A phenylalanine on a helix of the target, a polymerase nucleotidyl transferase domain-containing protein from Bacteroidota, meets all three CDR loops of the starting nanobody. Every structure and effect described here is computed, with no measurements involved.

Target: MKEIQKHQEDIVAACKKYKVSSLYAFGSVTREDFSKQSSDIDLLVVFQPIDLLDYSDNYFDLLFVLQGIFNRKVDLVTEKSLKNPYFIEEINKTKQLIYAEAS

Starting nanobody: QVQLQESGGGLVQAGGSLRLSCAASGRTSRPQGMGWFRKAPGKEREFVAAIRLNYGREYYADSVKGRFAFSRDNAKNTVYLQMNSLKPEDTAVYYCVAVYFDDDDDYYYGFPDYWGQGTQVTVSS

Predicted starting complex, target first:
């Protein structure tokens, strides 16, 4: 989580700009053994209710902004992944909230 | 089958310039974005730069901001990365990456991205 906290202000600004409802970290970035440049950043995003055209643009713009913030590959998964019990179990083991909208 | 053709690497002295190119083919749809990652010896891959192909918005890692810039050839489906003021720490294999939107699966293990074979950039001091 130190890598996430280091960039908290920039991450919050990106989430507001791209209409994110909530953003979570999971996997190795949440552990103390996350070190150096050895691991990708695993994030789960939930968007506010937005139309389909905005969804695609917001997803990819958010992805690229986050990769610029972290200076490493980001695996940005969506709530579609929550239909897969395998992903739900993995995410729930380590999931930590980064951002939630104020409503 | 998506294919990425990279070129433009080589050996250059510090302060010099190189121009990398990448062309994506093999799908009828255009990528949502293209960009570059690099891998230096003893390090994991790091993000360098990316461009949104629909709007032309550009993203850069802080370490390259102001020195690297995208350009596009409108007559060709190719993106270019102009690398100026090169430093020895820019030495790496540079990989082109193309990212596509694919929403036809009920679950999603990873992000559909495609990688080139890499081109070596070596900056001598």
């Amino acid at each position: 989580m130190k890598e996430i906290q280091k960039h908290q202000e920039d991450i919050v600004a990106a989430c507001k700009k791209y209409k994110v409802s909530s953003l979570y970290a999971f996997g190795s970035v949440t552990r103390e053994d996350f070190s150096k440049q050895s691991s990708d950043i695993d994030l789960l995003v939930v968007f506010q209710p937005i139309d389909l055209l905005d969804y695609s643009d917001n997803y990819f713009d958010l992805l690229f902004v986050l990769q610029g913030i972290f200076n490493r590959k980001v695996d940005l998964v969506t709530e579609k992944s929550l239909k897969n019990p395998y992903f739900i179990e993995e995410i729930n083991k380590t999931k930590q909230l980064i951002y939630a909208e104020a409503s | 089958q998506v294919q990425l053709q990279e070129s433009g690497g080589g050996l250059v002295q510090a302060g010099g310039s190189l121009r990398l190119s990448c062309a994506a083919s093999g799908r009828t749809s255009r990528p949502q974005g293209m960009g570059w990652f690099r891998k230096a010896p003893g390090k994991e891959r790091e993000f360098v730069a990316a461009i949104r192909l629909n709007y032309g918005r550009e993203y850069y890692a802080d370490s390259v901001k102001g020195r690297f810039a995208f350009s596009r050839d409108n007559a060709k489906n190719t993106v270019y990365l102009q690398m100026n003021s090169l430093k020895p720490e820019d030495t790496a294999v540079y990989y082109c990456v193309a990212v596509y939107f694919d929403d036809d699966d009920d679950y999603y293990y990873g992000f559909p991205d495609y990688w080139g074979q890499g081109t070596q950039v070596t900056v001598s001091s």

That residue is the target's Phe60, flanked by Asp57, Asp61 and Phe64. Numbering is sequential along each chain, not an antibody scheme. Each mutant is compared with the baseline, the best design so far, and only improvements carry forward.

Problem: Binder Asp106, in CDR3, grazes target Lys83. What does Asp106→Gln do?

Solution: Predicted affinity is lower, and no reliable pose emerges. Losing a weak attraction to the lysine may contribute.

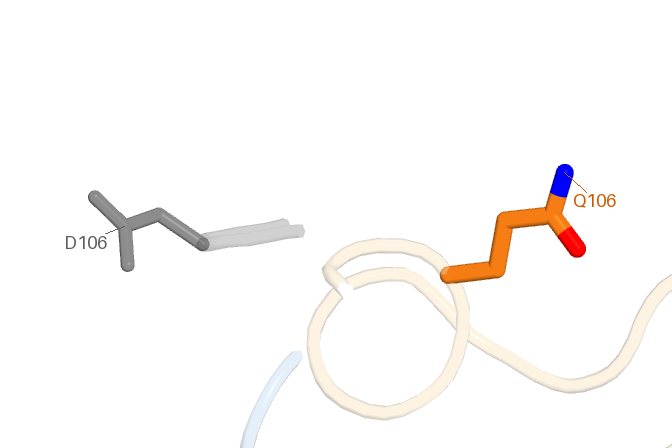
Asp106→Gln, with the old side chain gray and the new orange; target residues, blue elsewhere, are too distant to draw. Dashes in these pictures mark polar contacts in a single prediction; the text follows the consensus of the predictions, so the two can differ.

Problem: In CDR2, binder Tyr59 hydrogen-bonds to target Asp61 and rests on Phe64 and Val65. Gly33 in CDR1 skims target Phe64, and Tyr109 in CDR3 contacts target Phe87. How do Gly33→His, Tyr59→Leu and Tyr109→His fare?

Solution: The modelled interaction gets much weaker. Leucine cannot make the hydrogen bond, but with no dependable structure, all three mutations remain suspects.

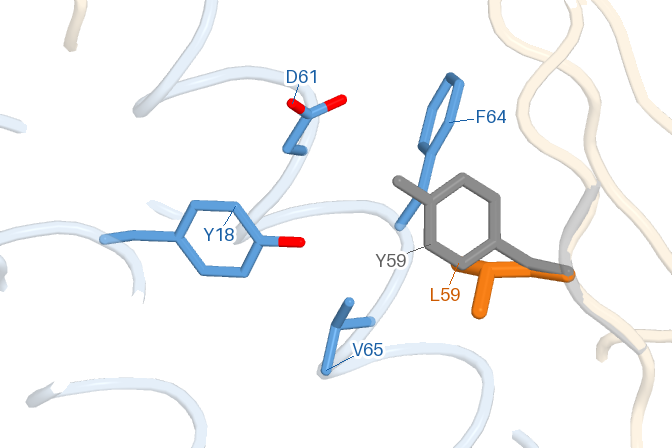
Tyr59→Leu beside target Tyr18, Asp61, Phe64 and Val65.

Problem: CDR3's Phe111 lies against target Tyr59 and Phe60, while Asp106 borders target Lys83. What follows from Asp106→Lys with Phe111→Ile?

Solution: The pair is computed to be strongly unfavorable. The new contacts are uncertain, though lost aromatic packing and repulsion between lysines are both plausible.

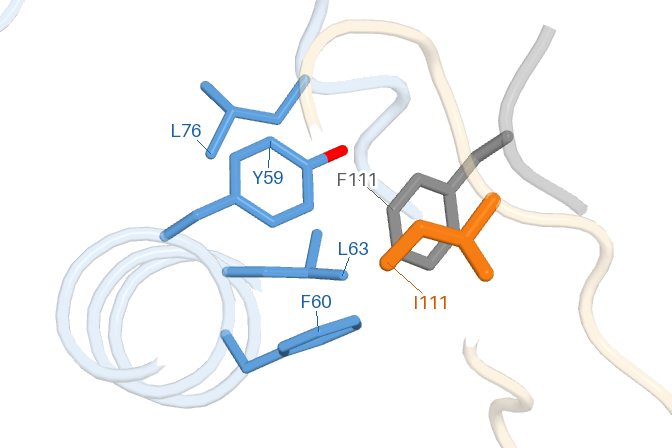
Phe111→Ile with target Tyr59, Phe60, Leu63 and Leu76.

Problem: CDR3's Tyr100 only brushes target Phe60, which Phe111 presses against. What about Tyr100→Phe and Phe111→Trp?

Solution: Predicted affinity is far lower, without a trustworthy pose. Both positions stay aromatic, but tryptophan may be too bulky here.

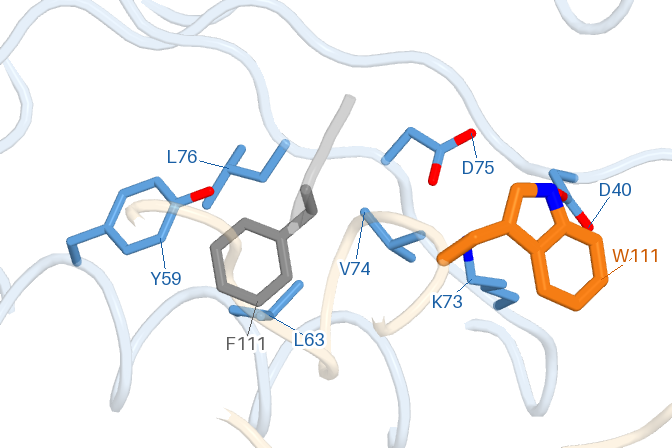
Phe111→Trp near target Tyr59, Leu63, Lys73 and Asp75.

Problem: CDR2's Ala50 touches target Phe64, CDR3's Phe101 touches target Phe60, and Asp106 skirts target Lys83. What comes of Ala50→Gln, Phe101→Leu and Asp106→Thr?

Solution: The predicted effect is strongly negative, and the pose is uncertain. Glutamine might crowd Phe64, while leucine may cover Phe60 less well.

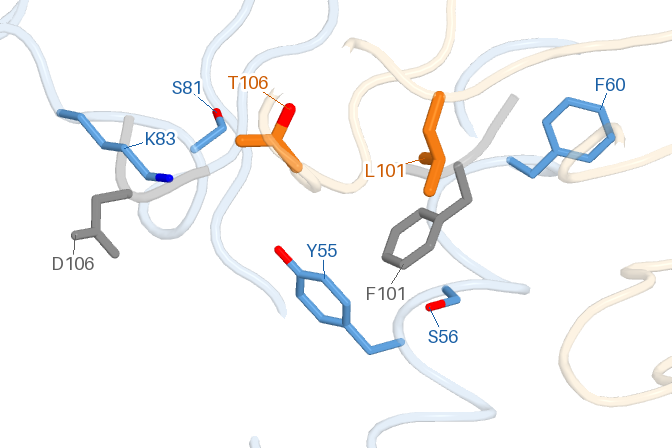
Phe101→Leu and Asp106→Thr with target Tyr55, Ser56, Phe60, Ser81 and Lys83.

Problem: CDR3's Tyr107 makes glancing contact with target Lys80 and Asn84. What happens with Tyr107→Asp?

Solution: Predicted affinity is higher, and this becomes the baseline. Asp107 only grazes Lys80, but binder Phe101 gains contact with target Leu52, and binder Tyr108 with target Lys83. A negative charge may suit these lysines and help the loop settle.

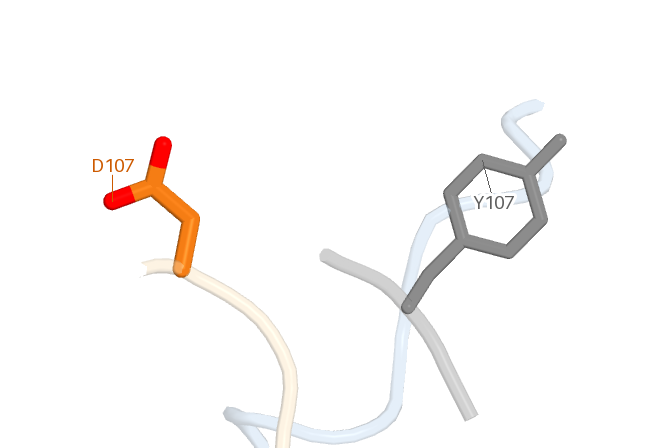
Tyr107→Asp, with no target residue near enough to draw.

Problem: Binder Phe101 now covers target Leu52, Ser56 and Phe60. What is the effect of Phe101→Ala?

Solution: The modelled interaction gets far weaker, leaving no reliable pose. This lone mutation shows that the side chain matters, probably because a methyl group cannot span the patch the ring covers.

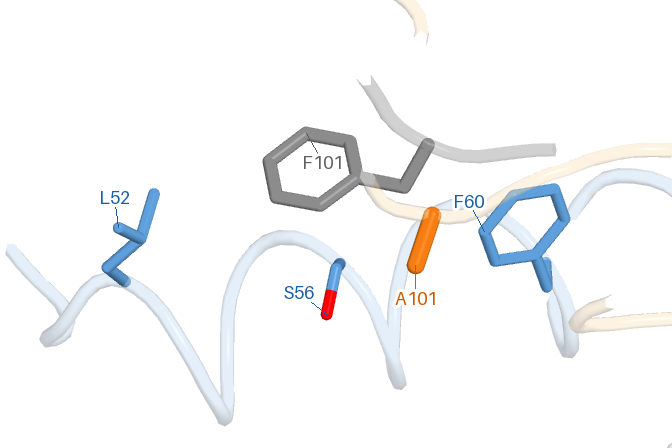
Phe101→Ala opposite target Leu52, Ser56 and Phe60.

Problem: In CDR3, Asp103 brushes target Leu52, Tyr109 now contacts target Leu52, Tyr55 and Lys80, and Phe111 sits among target Tyr55, Tyr59, Phe60 and Thr78. How do Asp103→Gly, Tyr109→Gln and Phe111→Tyr compare?

Solution: The mutant is computed to be unfavorable. Gln109 makes a backbone hydrogen bond with target Lys80 but leaves Leu52 and Tyr55, Tyr111 keeps only target Tyr59 and Phe60, and Gly103 has no lasting contact. Binder Phe101 also loses Leu52 and Ser56, so thinner packing is the likely cost.

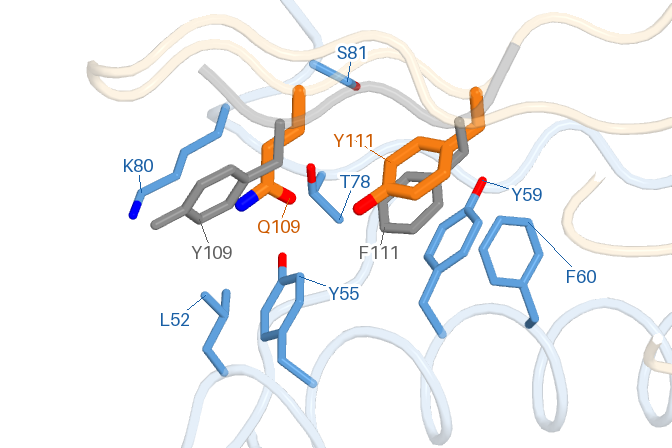
Phe111→Tyr and Tyr109→Gln with target Leu52, Tyr55, Tyr59, Phe60 and Lys80.

Problem: CDR2's Arg57 hydrogen-bonds to target Tyr18 near the similarly charged Lys17, and CDR3's Val99 touches target Phe60. What do Arg57→Trp and Val99→Asn do?

Solution: Predicted affinity is much lower, with the contacts unresolved. Placing a polar amide against Phe60 could be part of the trouble.

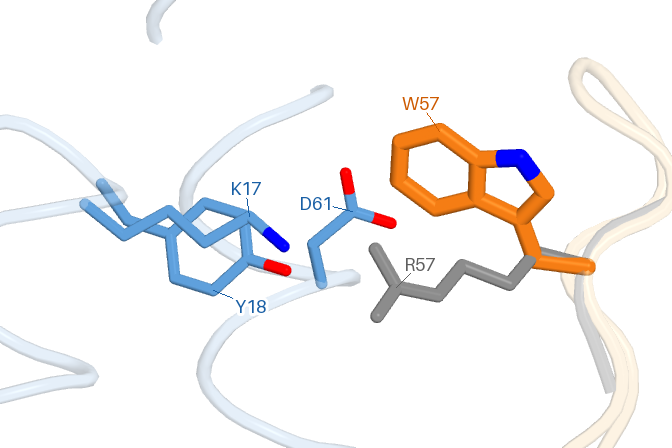
Arg57→Trp near target Lys17, Tyr18 and Asp61.

Problem: CDR1's Gln32 rests on target Phe60, binder Tyr100 skims it, and Arg57 bonds to target Tyr18. What about Gln32→Tyr, Arg57→Ser and Tyr100→Trp?

Solution: The predicted effect is negative. Tyr32 adds target Ser56, but Ser57 scarcely reaches target Asp61, Trp100 has no steady partner, and binder Arg45 loses its salt bridge to target Asp40. The losses seem to outweigh the gains, which include closer CDR2 packing on target Asp57 and Asp61.

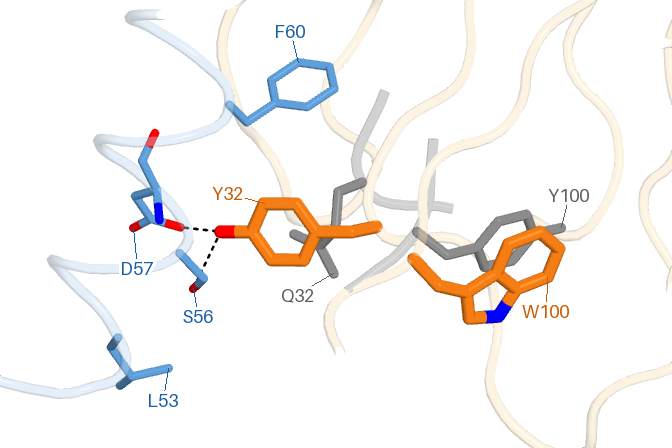
Gln32→Tyr and Tyr100→Trp with target Leu53, Ser56, Asp57 and Phe60.

Problem: CDR2's Arg52 forms salt bridges with target Asp57 and Asp61 and lies across Phe60 and Phe64. Binder Tyr55 touches target Asp57, and Tyr109 meets target Leu52, Tyr55 and Lys80. How do Arg52→Met, Tyr55→Phe and Tyr109→His fare?

Solution: Together they are computed to be very unfavorable, and no clear pose results. One possible cause is removing polar groups beside the aspartates.

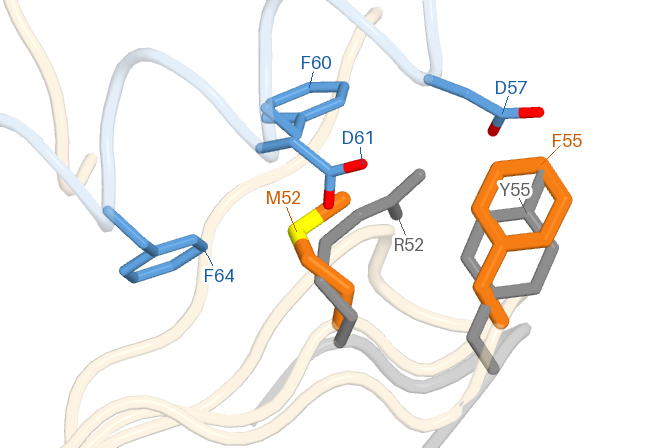
Arg52→Met and Tyr55→Phe facing target Asp57, Phe60, Asp61 and Phe64.

Problem: Binder Arg52, Phe101 and Phe111 all contact target Phe60. What follows from Arg52→His, Phe101→Arg and Phe111→Met?

Solution: The modelled interaction gets much weaker. The geometry is uncertain, but losing both phenyl rings plausibly strips away hydrophobic packing.

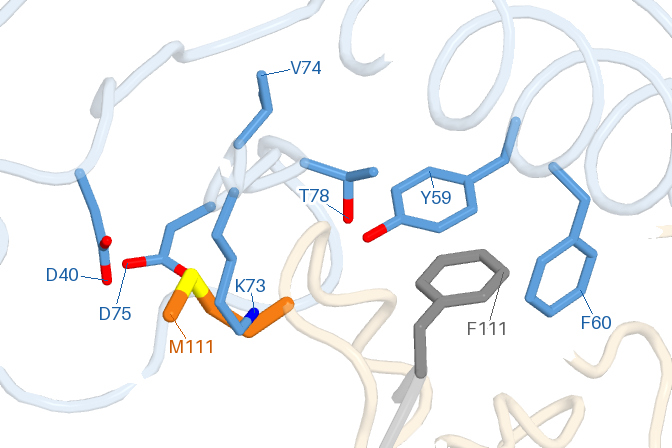
Phe111→Met near target Tyr59, Phe60, Lys73 and Thr78.

Problem: Binder Arg57 bonds to target Tyr18, CDR3's Asp105 has no steady contact, and Phe111 nestles among the target's rings. What comes of Arg57→Asp, Asp105→Glu and Phe111→Asp?

Solution: Predicted affinity is far lower, with no dependable pose. Burying a charge at 111 is probably costly, and an acid at 57 could repel target Asp61.

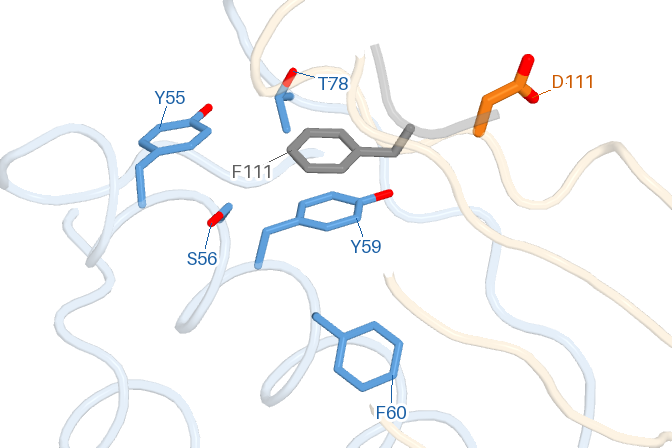
Phe111→Asp among target Tyr55, Ser56, Tyr59, Phe60 and Thr78.

Problem: Binder Tyr59 lies on target Phe64 and Val65, while Tyr100 grazes target Phe60. What happens with Tyr59→Leu and Tyr100→Ile?

Solution: The predicted effect is strongly negative, and the contacts are unclear. Both mutants carrying Leu59 fare badly, suggesting a preference for tyrosine, though neither isolates it.

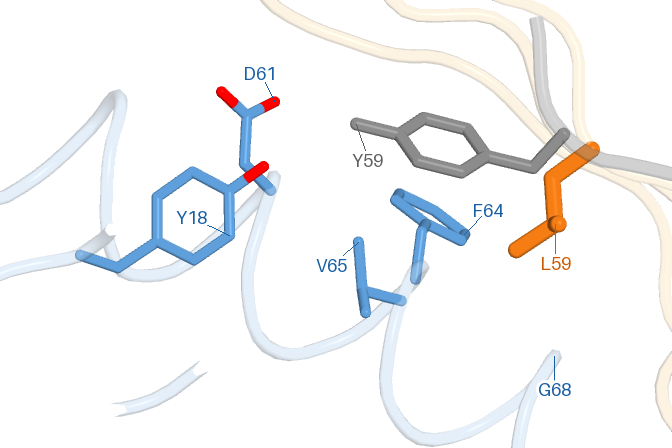
Tyr59→Leu with target Tyr18, Asp61, Phe64, Val65 and Gly68.

Problem: Binder Tyr109 leans on target Leu52, Tyr55 and Lys80. What does Tyr109→Phe do?

Solution: Predicted affinity is about the same, so the baseline keeps tyrosine. Phe109 holds the same partners, and framework Phe37 picks up target Gln67. The hydroxyl appears to add little.

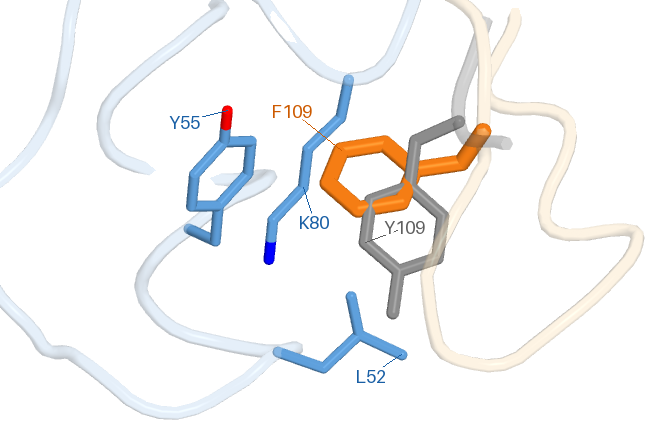
Tyr109→Phe against target Leu52, Tyr55 and Lys80.

Problem: Binder Gln32 and Val99 both touch target Phe60. How do Gln32→Tyr and Val99→Trp compare?

Solution: The modelled interaction gets stronger, and both mutations join the baseline. Tyr32 stays on Phe60, while Trp99 spans target Phe60, Leu63 and Phe64. The broad indole probably covers hydrophobic surface that valine cannot reach, although its share of the gain is not isolated.

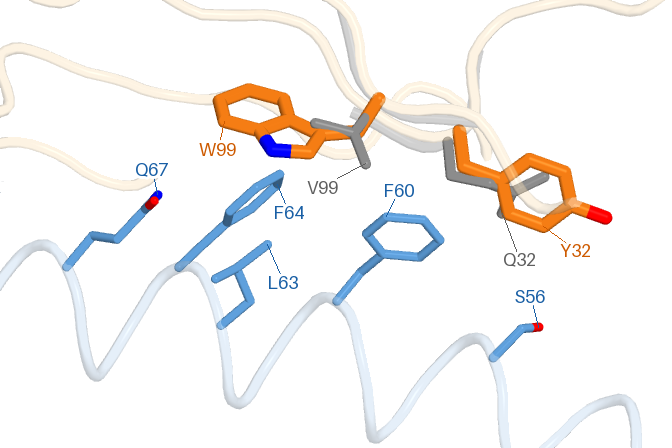
Val99→Trp and Gln32→Tyr with target Ser56, Phe60, Leu63, Phe64 and Gln67.

Problem: Binder Tyr32 rests on target Phe60, and Phe111 contacts target Tyr55, Ser56, Tyr59, Phe60 and Thr78. What about Tyr32→Trp with Phe111→His?

Solution: Predicted affinity is lower. Trp32 adds target Ser56, and His111 hydrogen-bonds to target Tyr55 but packs only against target Tyr59. The new bond apparently fails to repay the lost packing.

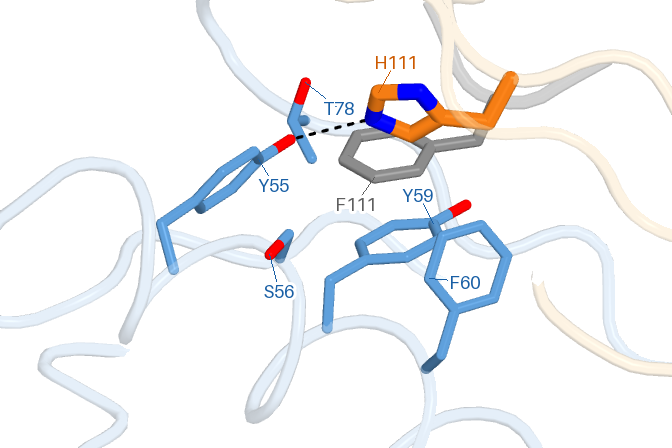
Phe111→His among target Tyr55, Ser56, Tyr59, Phe60 and Thr78.

Problem: Binder Arg52 pairs with target Asp57 and Asp61, CDR2's Asn54 just reaches Asp57, and CDR3's Asp113 forms a salt bridge with target Lys73. What follows from Arg52→Gln, Asn54→Ser and Asp113→Glu?

Solution: The predicted effect is positive, and all three are kept. Gln52 and Ser54 both hydrogen-bond to target Asp57, while binder Arg57 leaves target Lys17 and pairs with Asp61. Glu113 retains the Lys73 bridge, though near target Asp75's like charge. Better-arranged polar contacts may explain the gain, with no single mutation earning the credit.

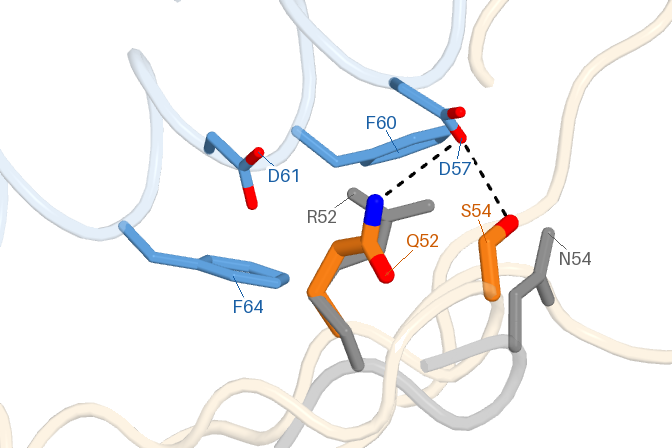
Arg52→Gln and Asn54→Ser facing target Asp57, Phe60, Asp61 and Phe64.

This last mutant is the best overall, with predicted affinity far higher than at the start. It carries Gln32→Tyr, Arg52→Gln, Asn54→Ser, Val99→Trp, Tyr107→Asp and Asp113→Glu.

Final nanobody: QVQLQESGGGLVQAGGSLRLSCAASGRTSRPYGMGWFRKAPGKEREFVAAIQLSYGREYYADSVKGRFAFSRDNAKNTVYLQMNSLKPEDTAVYYCVAWYFDDDDDDYYGFPEYWGQGTQVTVSS

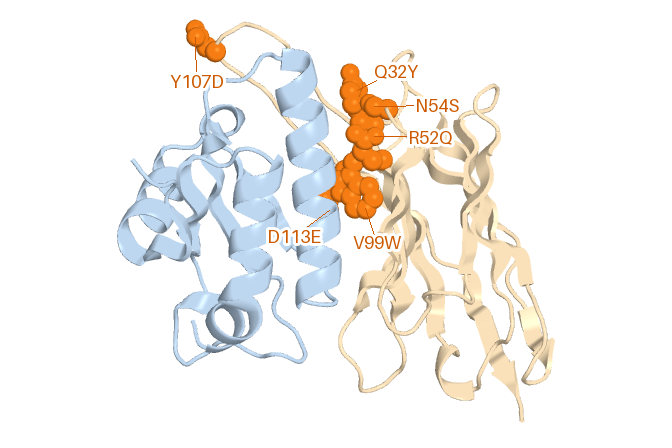
The final complex, with the target pale blue, the binder pale orange and mutated side chains as orange spheres.

The predictions favor aromatic cover for the target's hydrophobic face, from Leu52 through Phe60 to Phe64. On the binder, that means phenylalanine at 101 and 111, Trp99 together with Tyr32, tyrosine at 59, and either tyrosine or phenylalanine at 109. Around this core, they favor hydrogen-bonding side chains at 52 and 54 for target Asp57, arginine at 57 for target Asp61, and acids at 107 and 113 near the target's lysines.

They argue against trimming Phe101 to alanine and, less directly, against putting charged or small polar groups into the aromatic core. Every mutant that replaces Phe111, even with another ring, has lower predicted affinity, though each also carries other mutations.